# Swapping side chains on a minibinder for a Nocardia STAS domain protein

The target was a STAS domain-containing protein from Nocardia.

Target sequence: MANQVSPRRPRMSRRLLSHNHPPSNTGVFAHGQLRIRGETPRPGLRLLTVLGELDLATSPLLDRVVRDSERIPAMVVDMSEVAFLGFAGVDVLVRAAERADDGRRRFAVVVSTRPTQRAFELTGAYAWIGCYPRLDMALRAVAE

Starting binder: SSLAIHLSFFKSIAENLKEAIEAGDEDEIKELEDALAELIDYMKYEHGPEGIDEKAAEILREVLG

Modelled complex:
């Protein structure tokens, strides 16, 4: 009987284990019409790419993913694929920005679609959140 | 507090409603009235219903006169 019952990537797995911390925590999280792709493009920077709809039912997923990443000193939330942003979603982002400020973490949001711009305009959320029209600008804003 | 943030959202929307009323933009007025009602429901869900209607009414009086 072959001993590779579970074909793993031994070298990759062993290297990841030996680093203790650094592997990019790349993952996809989903609930209903919401998808979130999480990446760590470099040490000290978390990028969350958000796709779909943020409403009362889906916004708790974003809240959880953001909170799970708050050990990392810089975060960008890229909303450029968000089709709908309700009050619950804005609330998650404003509270995340508040926590980042309190903890001296850097936090920025990419706001480039009309639905997200409208939601931020109506709520006045731009007053609490560093918002940028493109990802490259947001990444520069949170850089050391 | 989180209620203070939500009341700030409410006031911002109310200010937009005032502008829509002054412009006579009936579709915008309806949209913003619906948004204010939805936010009241959200605040009640998050914080319990006590005092929410009173705080909302106070903001509307302040902004709309």
């Amino acid at each position: 009987m072959a001993n590779q019952v579970s074909p793993r990537r031994p070298r990759m797995s062993r290297r990841l284990l030996s680093h203790n911390h650094p592997p990019s925590n790349t993952g996809v999280f989903a609930h209903g019409q919401l998808r979130i792709r999480g990446e760590t493009p470099r040490p000290g920077l978390r990028l969350l790419t958000v796709l779909g709809e943020l409403d009362l039912a889906t916004s708790p997923l974003l809240d959880r993913v953001v909170r799970d990443s708050e050990r990392i000193p810089a975060m960008v939330v890229d909303m450029s694929e968000v089709a709908f942003l309700g009050f619950a979603g804005v609330d998650v982002l404003v509270r995340a920005a508040e926590r980042a400020d309190d903890g001296r973490r850097r936090f920025a949001v990419v706001v480039s679609t009309r639905p997200t711009q409208r939601a931020f305009e109506l709520t006045g959320a731009y007053a609490w959140i560093g918002c940028y029209p493109r990802l490259d600008m947001a990444l520069r804003a949170v850089a050391e | 507090s989180s209620l203070a943030i939500h009341l700030s959202f409410f006031k911002s929307i109310a200010e937009n409603l005032k502008e829509a009323i002054e412009a006579g933009d009936e579709d915008e007025i309806k949209e913003l009235e619906d948004a204010l009602a939805e936010l009241i429901d959200y605040m009640k869900y998050e914080h319990g219903p006590e005092g929410i209607d009173e705080k909302a009414a106070e903001i509307l009086r302040e902004v709309l006169g």

All structures here were computed, and every verdict on binding is a prediction from a modelled interface, not a measurement.

## F9->V and Y42->W

Swapping the binder's F9->V and Y42->W made predicted affinity fall sharply against the starting design, which served as the reference. On helix 1, F9 had nestled among the target's V90, D91, V94, T123 and W128. On helix 2, Y42 had touched target L56 and A88 and hydrogen-bonded to D91. The mutant could not be placed reliably, so neither swap could be singled out.

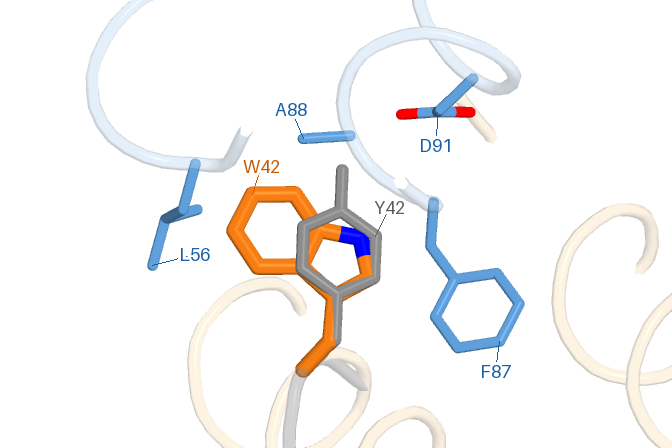
Y42->W laid onto the reference pose, with the old side chain gray, the new one orange and target L56, F87, A88 and D91 blue. These views use one predicted model apiece and draw its polar contacts as dashes; the discussion ignores those that don't recur across predictions.

## S1->D, F9->M and E38->K

The mutant with S1->D, F9->M and E38->K came out far behind in the prediction. Methionine still reached target V94 and T123 but gave up V90, D91 and W128, suggesting that a flexible chain covered this largely hydrophobic patch less well than a ring. Binder position 1 still made no lasting contact, K38 stayed against target F87, and the binder's A35 joined it there.

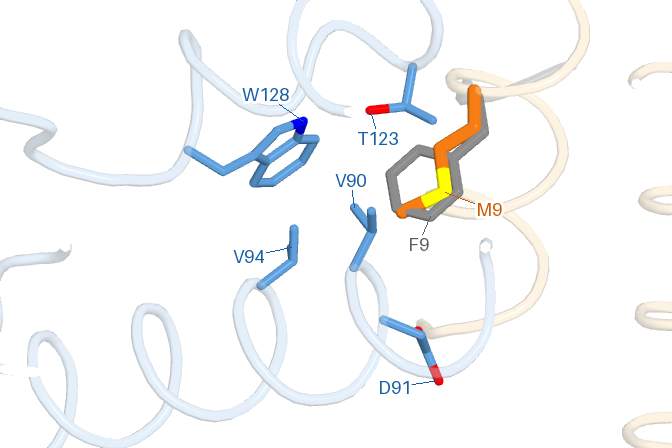
F9->M beside target V90, D91, V94, T123 and W128.

## F9->R and E28->D

With F9->R and E28->D, the modelled interaction got much weaker. Arginine formed a salt bridge with target D91 and a hydrogen bond to the T123 backbone, while D28 kept the bridge to target R118. However, position 9 no longer covered target V90, V94 or W128, and the binder's I5, H6 and S12 lost contacts. New polar bonds apparently could not repay the lost packing.

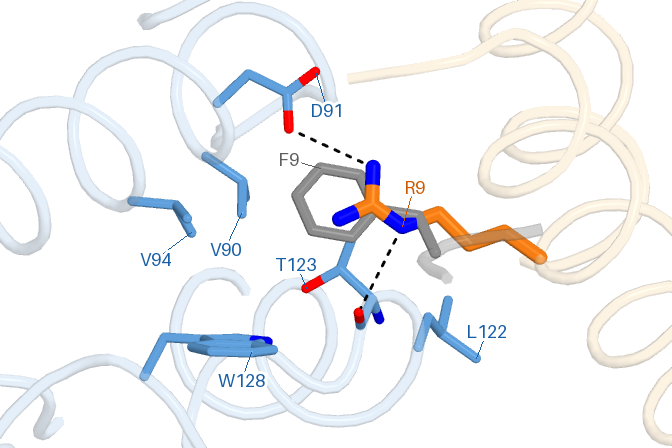
F9->R with target V90, D91, V94, T123 and W128.

## H6->L and L36->M

Predicted affinity rose with H6->L and L36->M, and this mutant became the reference. Leucine dropped histidine's hydrogen bond to target D91 but still rested against it, and the binder's N16 eased away from target L122. Position 36 had no regular target contact before or after. The contacts did not explain the gain, though leucine's preference for helices may have contributed.

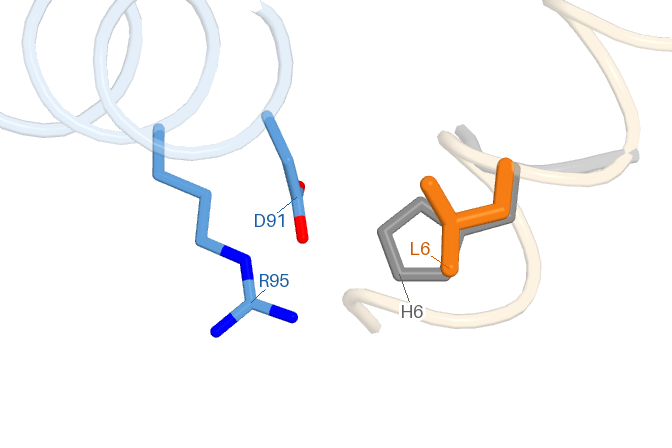
H6->L next to target D91 and R95.

## F9->N and A35->G

Together, F9->N and A35->G were predicted to be very harmful, and no dependable complex emerged. Small, polar asparagine was probably a poor substitute for the ring against target V90 and V94. The binder's A35 had only grazed target F87, but glycine may have loosened helix 2.

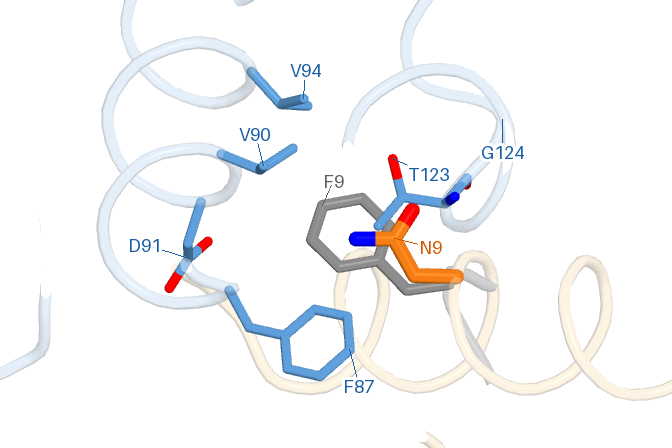
F9->N on the reference pose, near target V90, D91, V94 and T123.

## I5->R and S8->F

The predicted effect of I5->R and S8->F was negative. R5 kept isoleucine's contact with target V94, reached W128 and formed a salt bridge with E98. F8 lay against target G124 and W128, where serine had only brushed the surface. The added contacts left the decline unexplained.

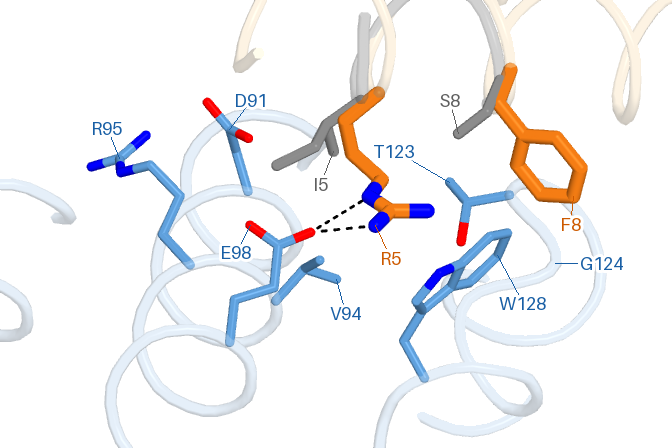
I5->R and S8->F with target V94, E98, G124 and W128.

## S8->K, I13->L and N16->Q

After S8->K, I13->L and N16->Q, the modelled interaction got stronger, and all three swaps entered the reference. K8 settled against target W128. L13 stayed on target F87 and L122, though a backbone hydrogen bond to L122 disappeared. Where N16 had hardly reached target E121 and L122, Q16 hydrogen-bonded to their backbones, and the binder's I5 also gained target R95. Longer side chains at 8 and 16 plausibly closed gaps, but no swap was tested alone.

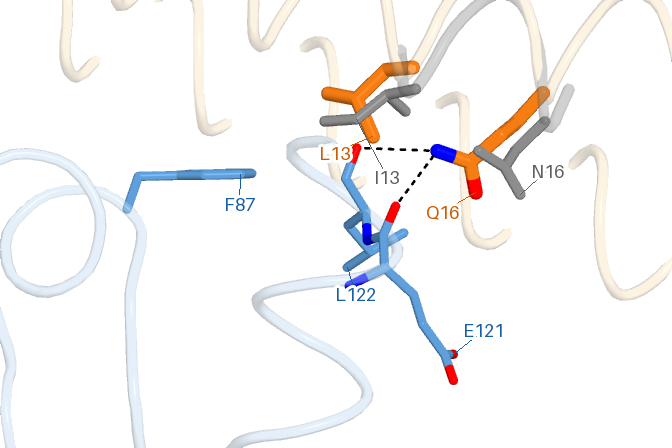
I13->L and N16->Q beside target F87, E121 and L122.

## E31->R and Y42->D

Introducing E31->R and Y42->D sent predicted affinity steeply down and left the binder's placement uncertain. E31 had formed a salt bridge with target R118, and Y42 had hydrogen-bonded to target D91. Each swap would put like charges together, so repulsion was a likely cause, along with losing the ring that covered target L56, F87 and A88.

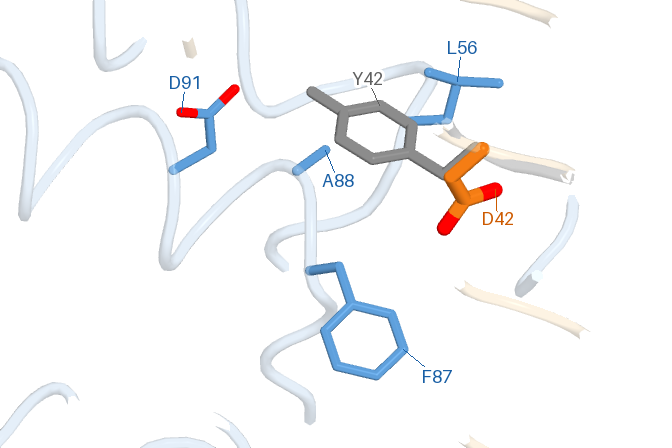
Y42->D overlaid on the reference pose, with target L56, F87, A88 and D91.

## S12->Q, L39->Y and Y42->R

The combination of S12->Q, L39->Y and Y42->R fell far behind in the prediction, without a trustworthy bound structure. S12 had hydrogen-bonded to the backbone of target L122 and G124, while L39 and Y42 had both leaned on target F87. Larger residues at 12 and 39 may have crowded these sites, and arginine put a charge where a ring had packed.

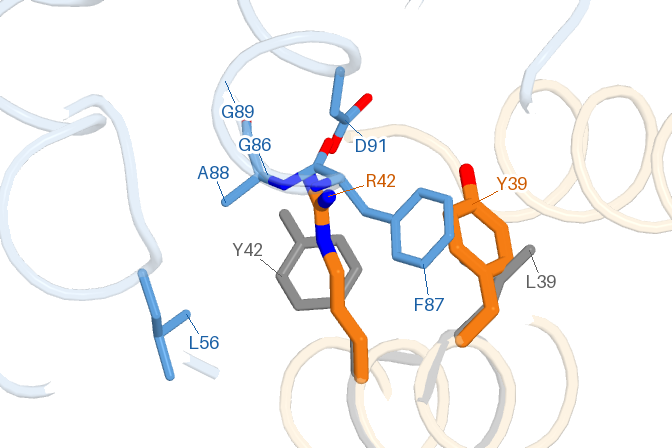
Y42->R and L39->Y on the reference pose, near target L56, F87, A88 and D91.

## F9->S and L39->F

Pairing F9->S with L39->F had a strongly negative predicted effect. The model offered no reliable new contacts to inspect. Serine presumably left the patch around target V90 and V94 bare, and phenylalanine may have fitted less neatly than leucine against target F87.

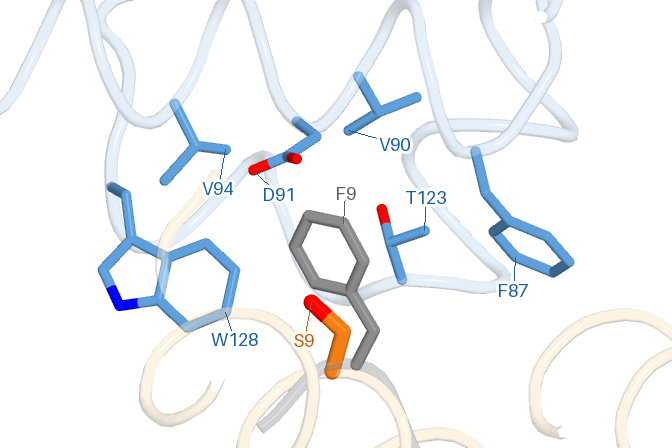
F9->S set onto the reference pose, among target V90, D91, V94, T123 and W128.

## L13->A and E28->W

L13->A and E28->W made the modelled interaction far weaker. Alanine lost leucine's contact with target F87 and scarcely reached L122. W28 and the binder's A35 now met L122, but position 28's salt bridge to target R118 was gone, as was S12's packing against target T123. The new hydrophobic contacts seemingly could not offset these losses.

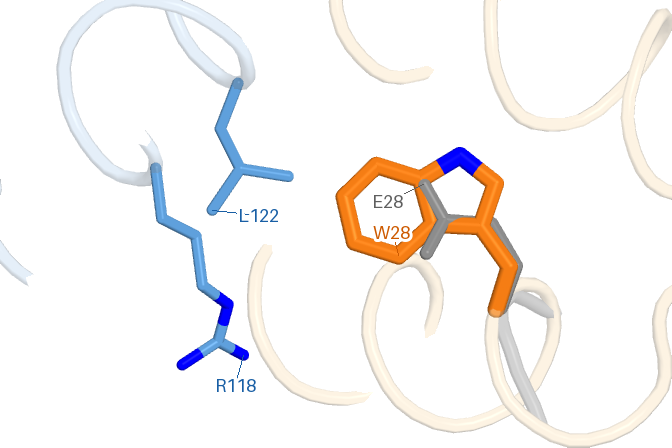
E28->W with target R118 and L122, the reference binder laid onto the mutant's pose.

## S12->L and E28->A

Predicted affinity fell a long way with S12->L and E28->A. Leucine still touched target T123 but had no hydroxyl to bond with the L122 and G124 backbone, and alanine could not pair with target R118. The binder's F9 also slipped off target D91 and V94, suggesting that bulk at position 12 shifted helix 1.

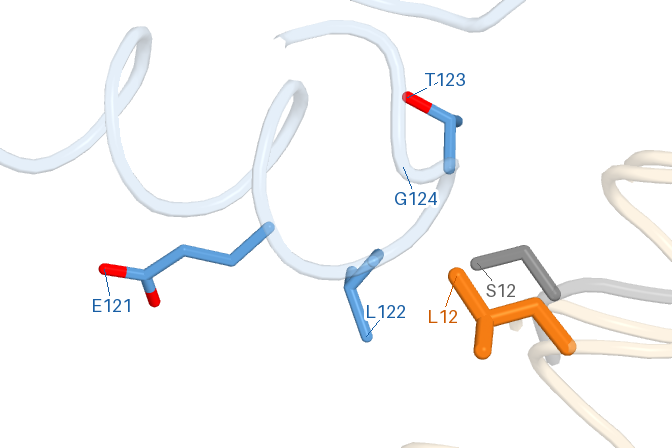
S12->L beside target E121, L122, T123 and G124.

## S1->T, S2->E and E28->Y

The swaps S1->T, S2->E and E28->Y were predicted to be highly harmful, and no convincing binding arrangement was found. Both serines had merely skimmed target R95, whereas E28 had held a salt bridge to target R118. Removing that charge was the likeliest cause, though the other swaps could not be excluded.

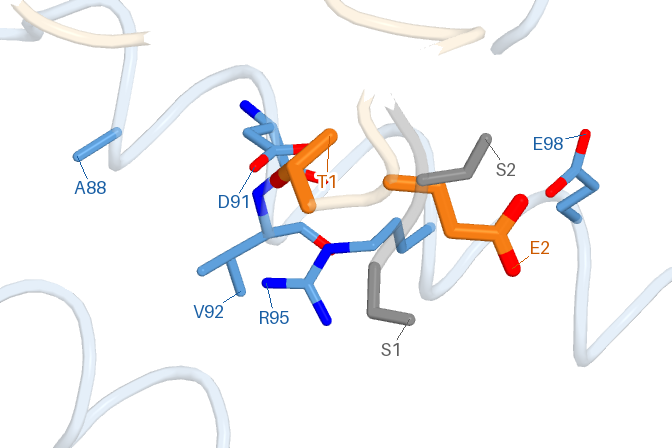
S1->T and S2->E on the reference pose, near target D91, R95 and E98.

## F9->Q and E31->D

Carrying F9->Q and E31->D, this mutant came out well behind in the prediction, a large drop, and its position on the target was unresolved. Glutamine probably suited the hydrophobic site around target V90, V94 and W128 poorly. Aspartate kept E31's charge but may have been too short to reach target R118.

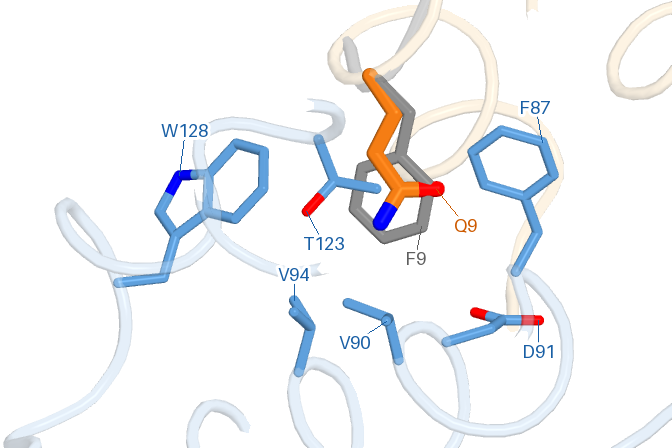
F9->Q overlaid on the reference pose, with target V90, D91, V94, T123 and W128.

## E31->I, L39->I and Y42->W

The modelled interaction got weaker with E31->I, L39->I and Y42->W. I31 lost the salt bridge to target R118, while I39 stayed on target F87. W42 lay across target F87, A88 and D91 without tyrosine's hydrogen bond, and neither it nor the binder's Y45 reached target L56. Tryptophan could evidently be accommodated, hinting that F9->V had been the greater problem in the first mutant.

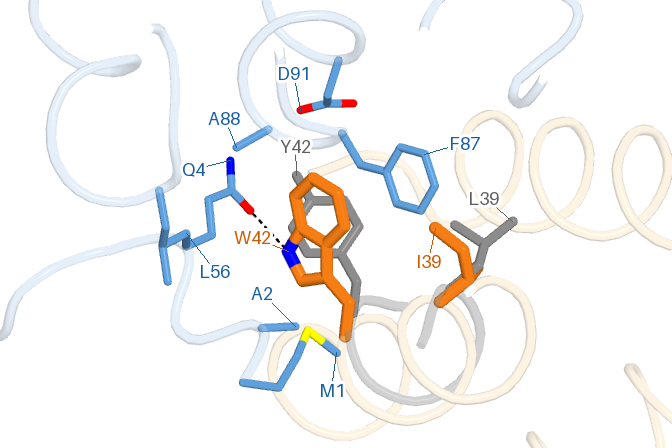
Y42->W and L39->I with target L56, F87, A88 and D91.

## S1->Y, L6->F and K8->E

For S1->Y, L6->F and K8->E, the predicted effect was heavily negative, and the complex was too uncertain to read. Phenylalanine may have been too bulky where L6 had met target D91, and glutamate was probably a poorer partner than lysine for the ring of target W128. S1 had only glanced off target R95.

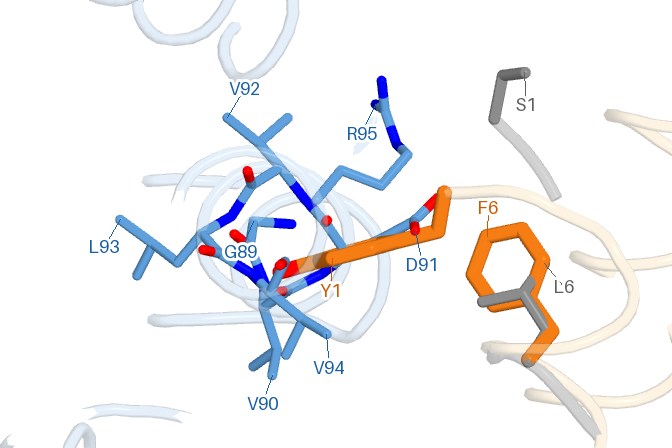
S1->Y and L6->F on the reference pose, beside target D91, V94 and R95.

## S12->W, Q16->H and Y45->F

With S12->W, Q16->H and Y45->F, predicted affinity fell sharply. W12 rested on target T123 and G124 but lost serine's hydrogen bonds. H16 kept the bond to the target's E121 backbone while only packing against L122, and F45 preserved the contact with target L56. The missing bonds to the target backbone seemed the most plausible explanation.

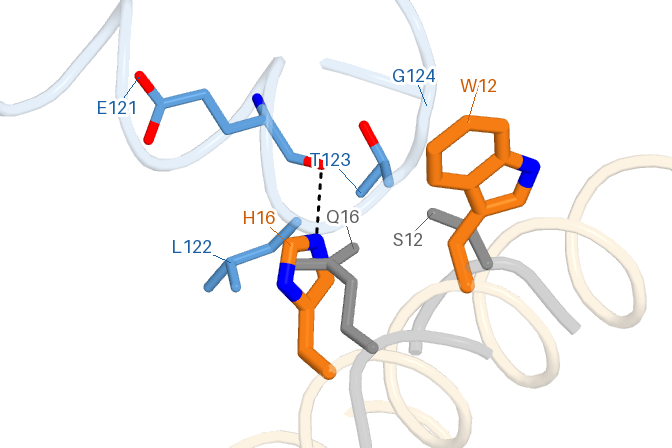
S12->W and Q16->H beside target E121, L122, T123 and G124.

## The final design: H6->L, S8->K, I13->L, N16->Q and L36->M

The best design carried these five swaps and came out far ahead of the start in the prediction, with a confidently modelled interface.

Final binder: SSLAILLKFFKSLAEQLKEAIEAGDEDEIKELEDAMAELIDYMKYEHGPEGIDEKAAEILREVLG

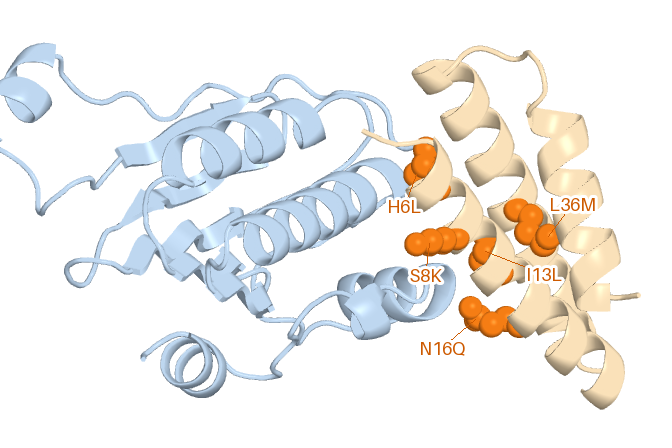
The final complex, with the target pale blue, the binder pale orange and the swapped side chains as orange spheres.

## What this target wants from a binder

Because swaps always came in groups, the preferences at single positions are inferences. On binder helix 1, the predictions favored phenylalanine at 9 over the target's V90, V94 and W128, a small hydrogen-bonding serine at 12 against the target backbone, and leucine at 13 on target F87 and L122. Leucine at 6, lysine at 8 and glutamine at 16 accompanied the predicted gains, the last two by reaching target W128 and the E121 and L122 backbone.

On helix 2, the predictions favored glutamates at 28 and 31 facing target R118, leucine at 39 on target F87, and tyrosine at 42, which combined ring packing with a hydrogen bond to target D91.

They disfavored every mutant that replaced F9 or Y42, enlarged S12, shrank L13 or removed a negative charge opposite target R118. Extra contacts elsewhere never made up for those changes.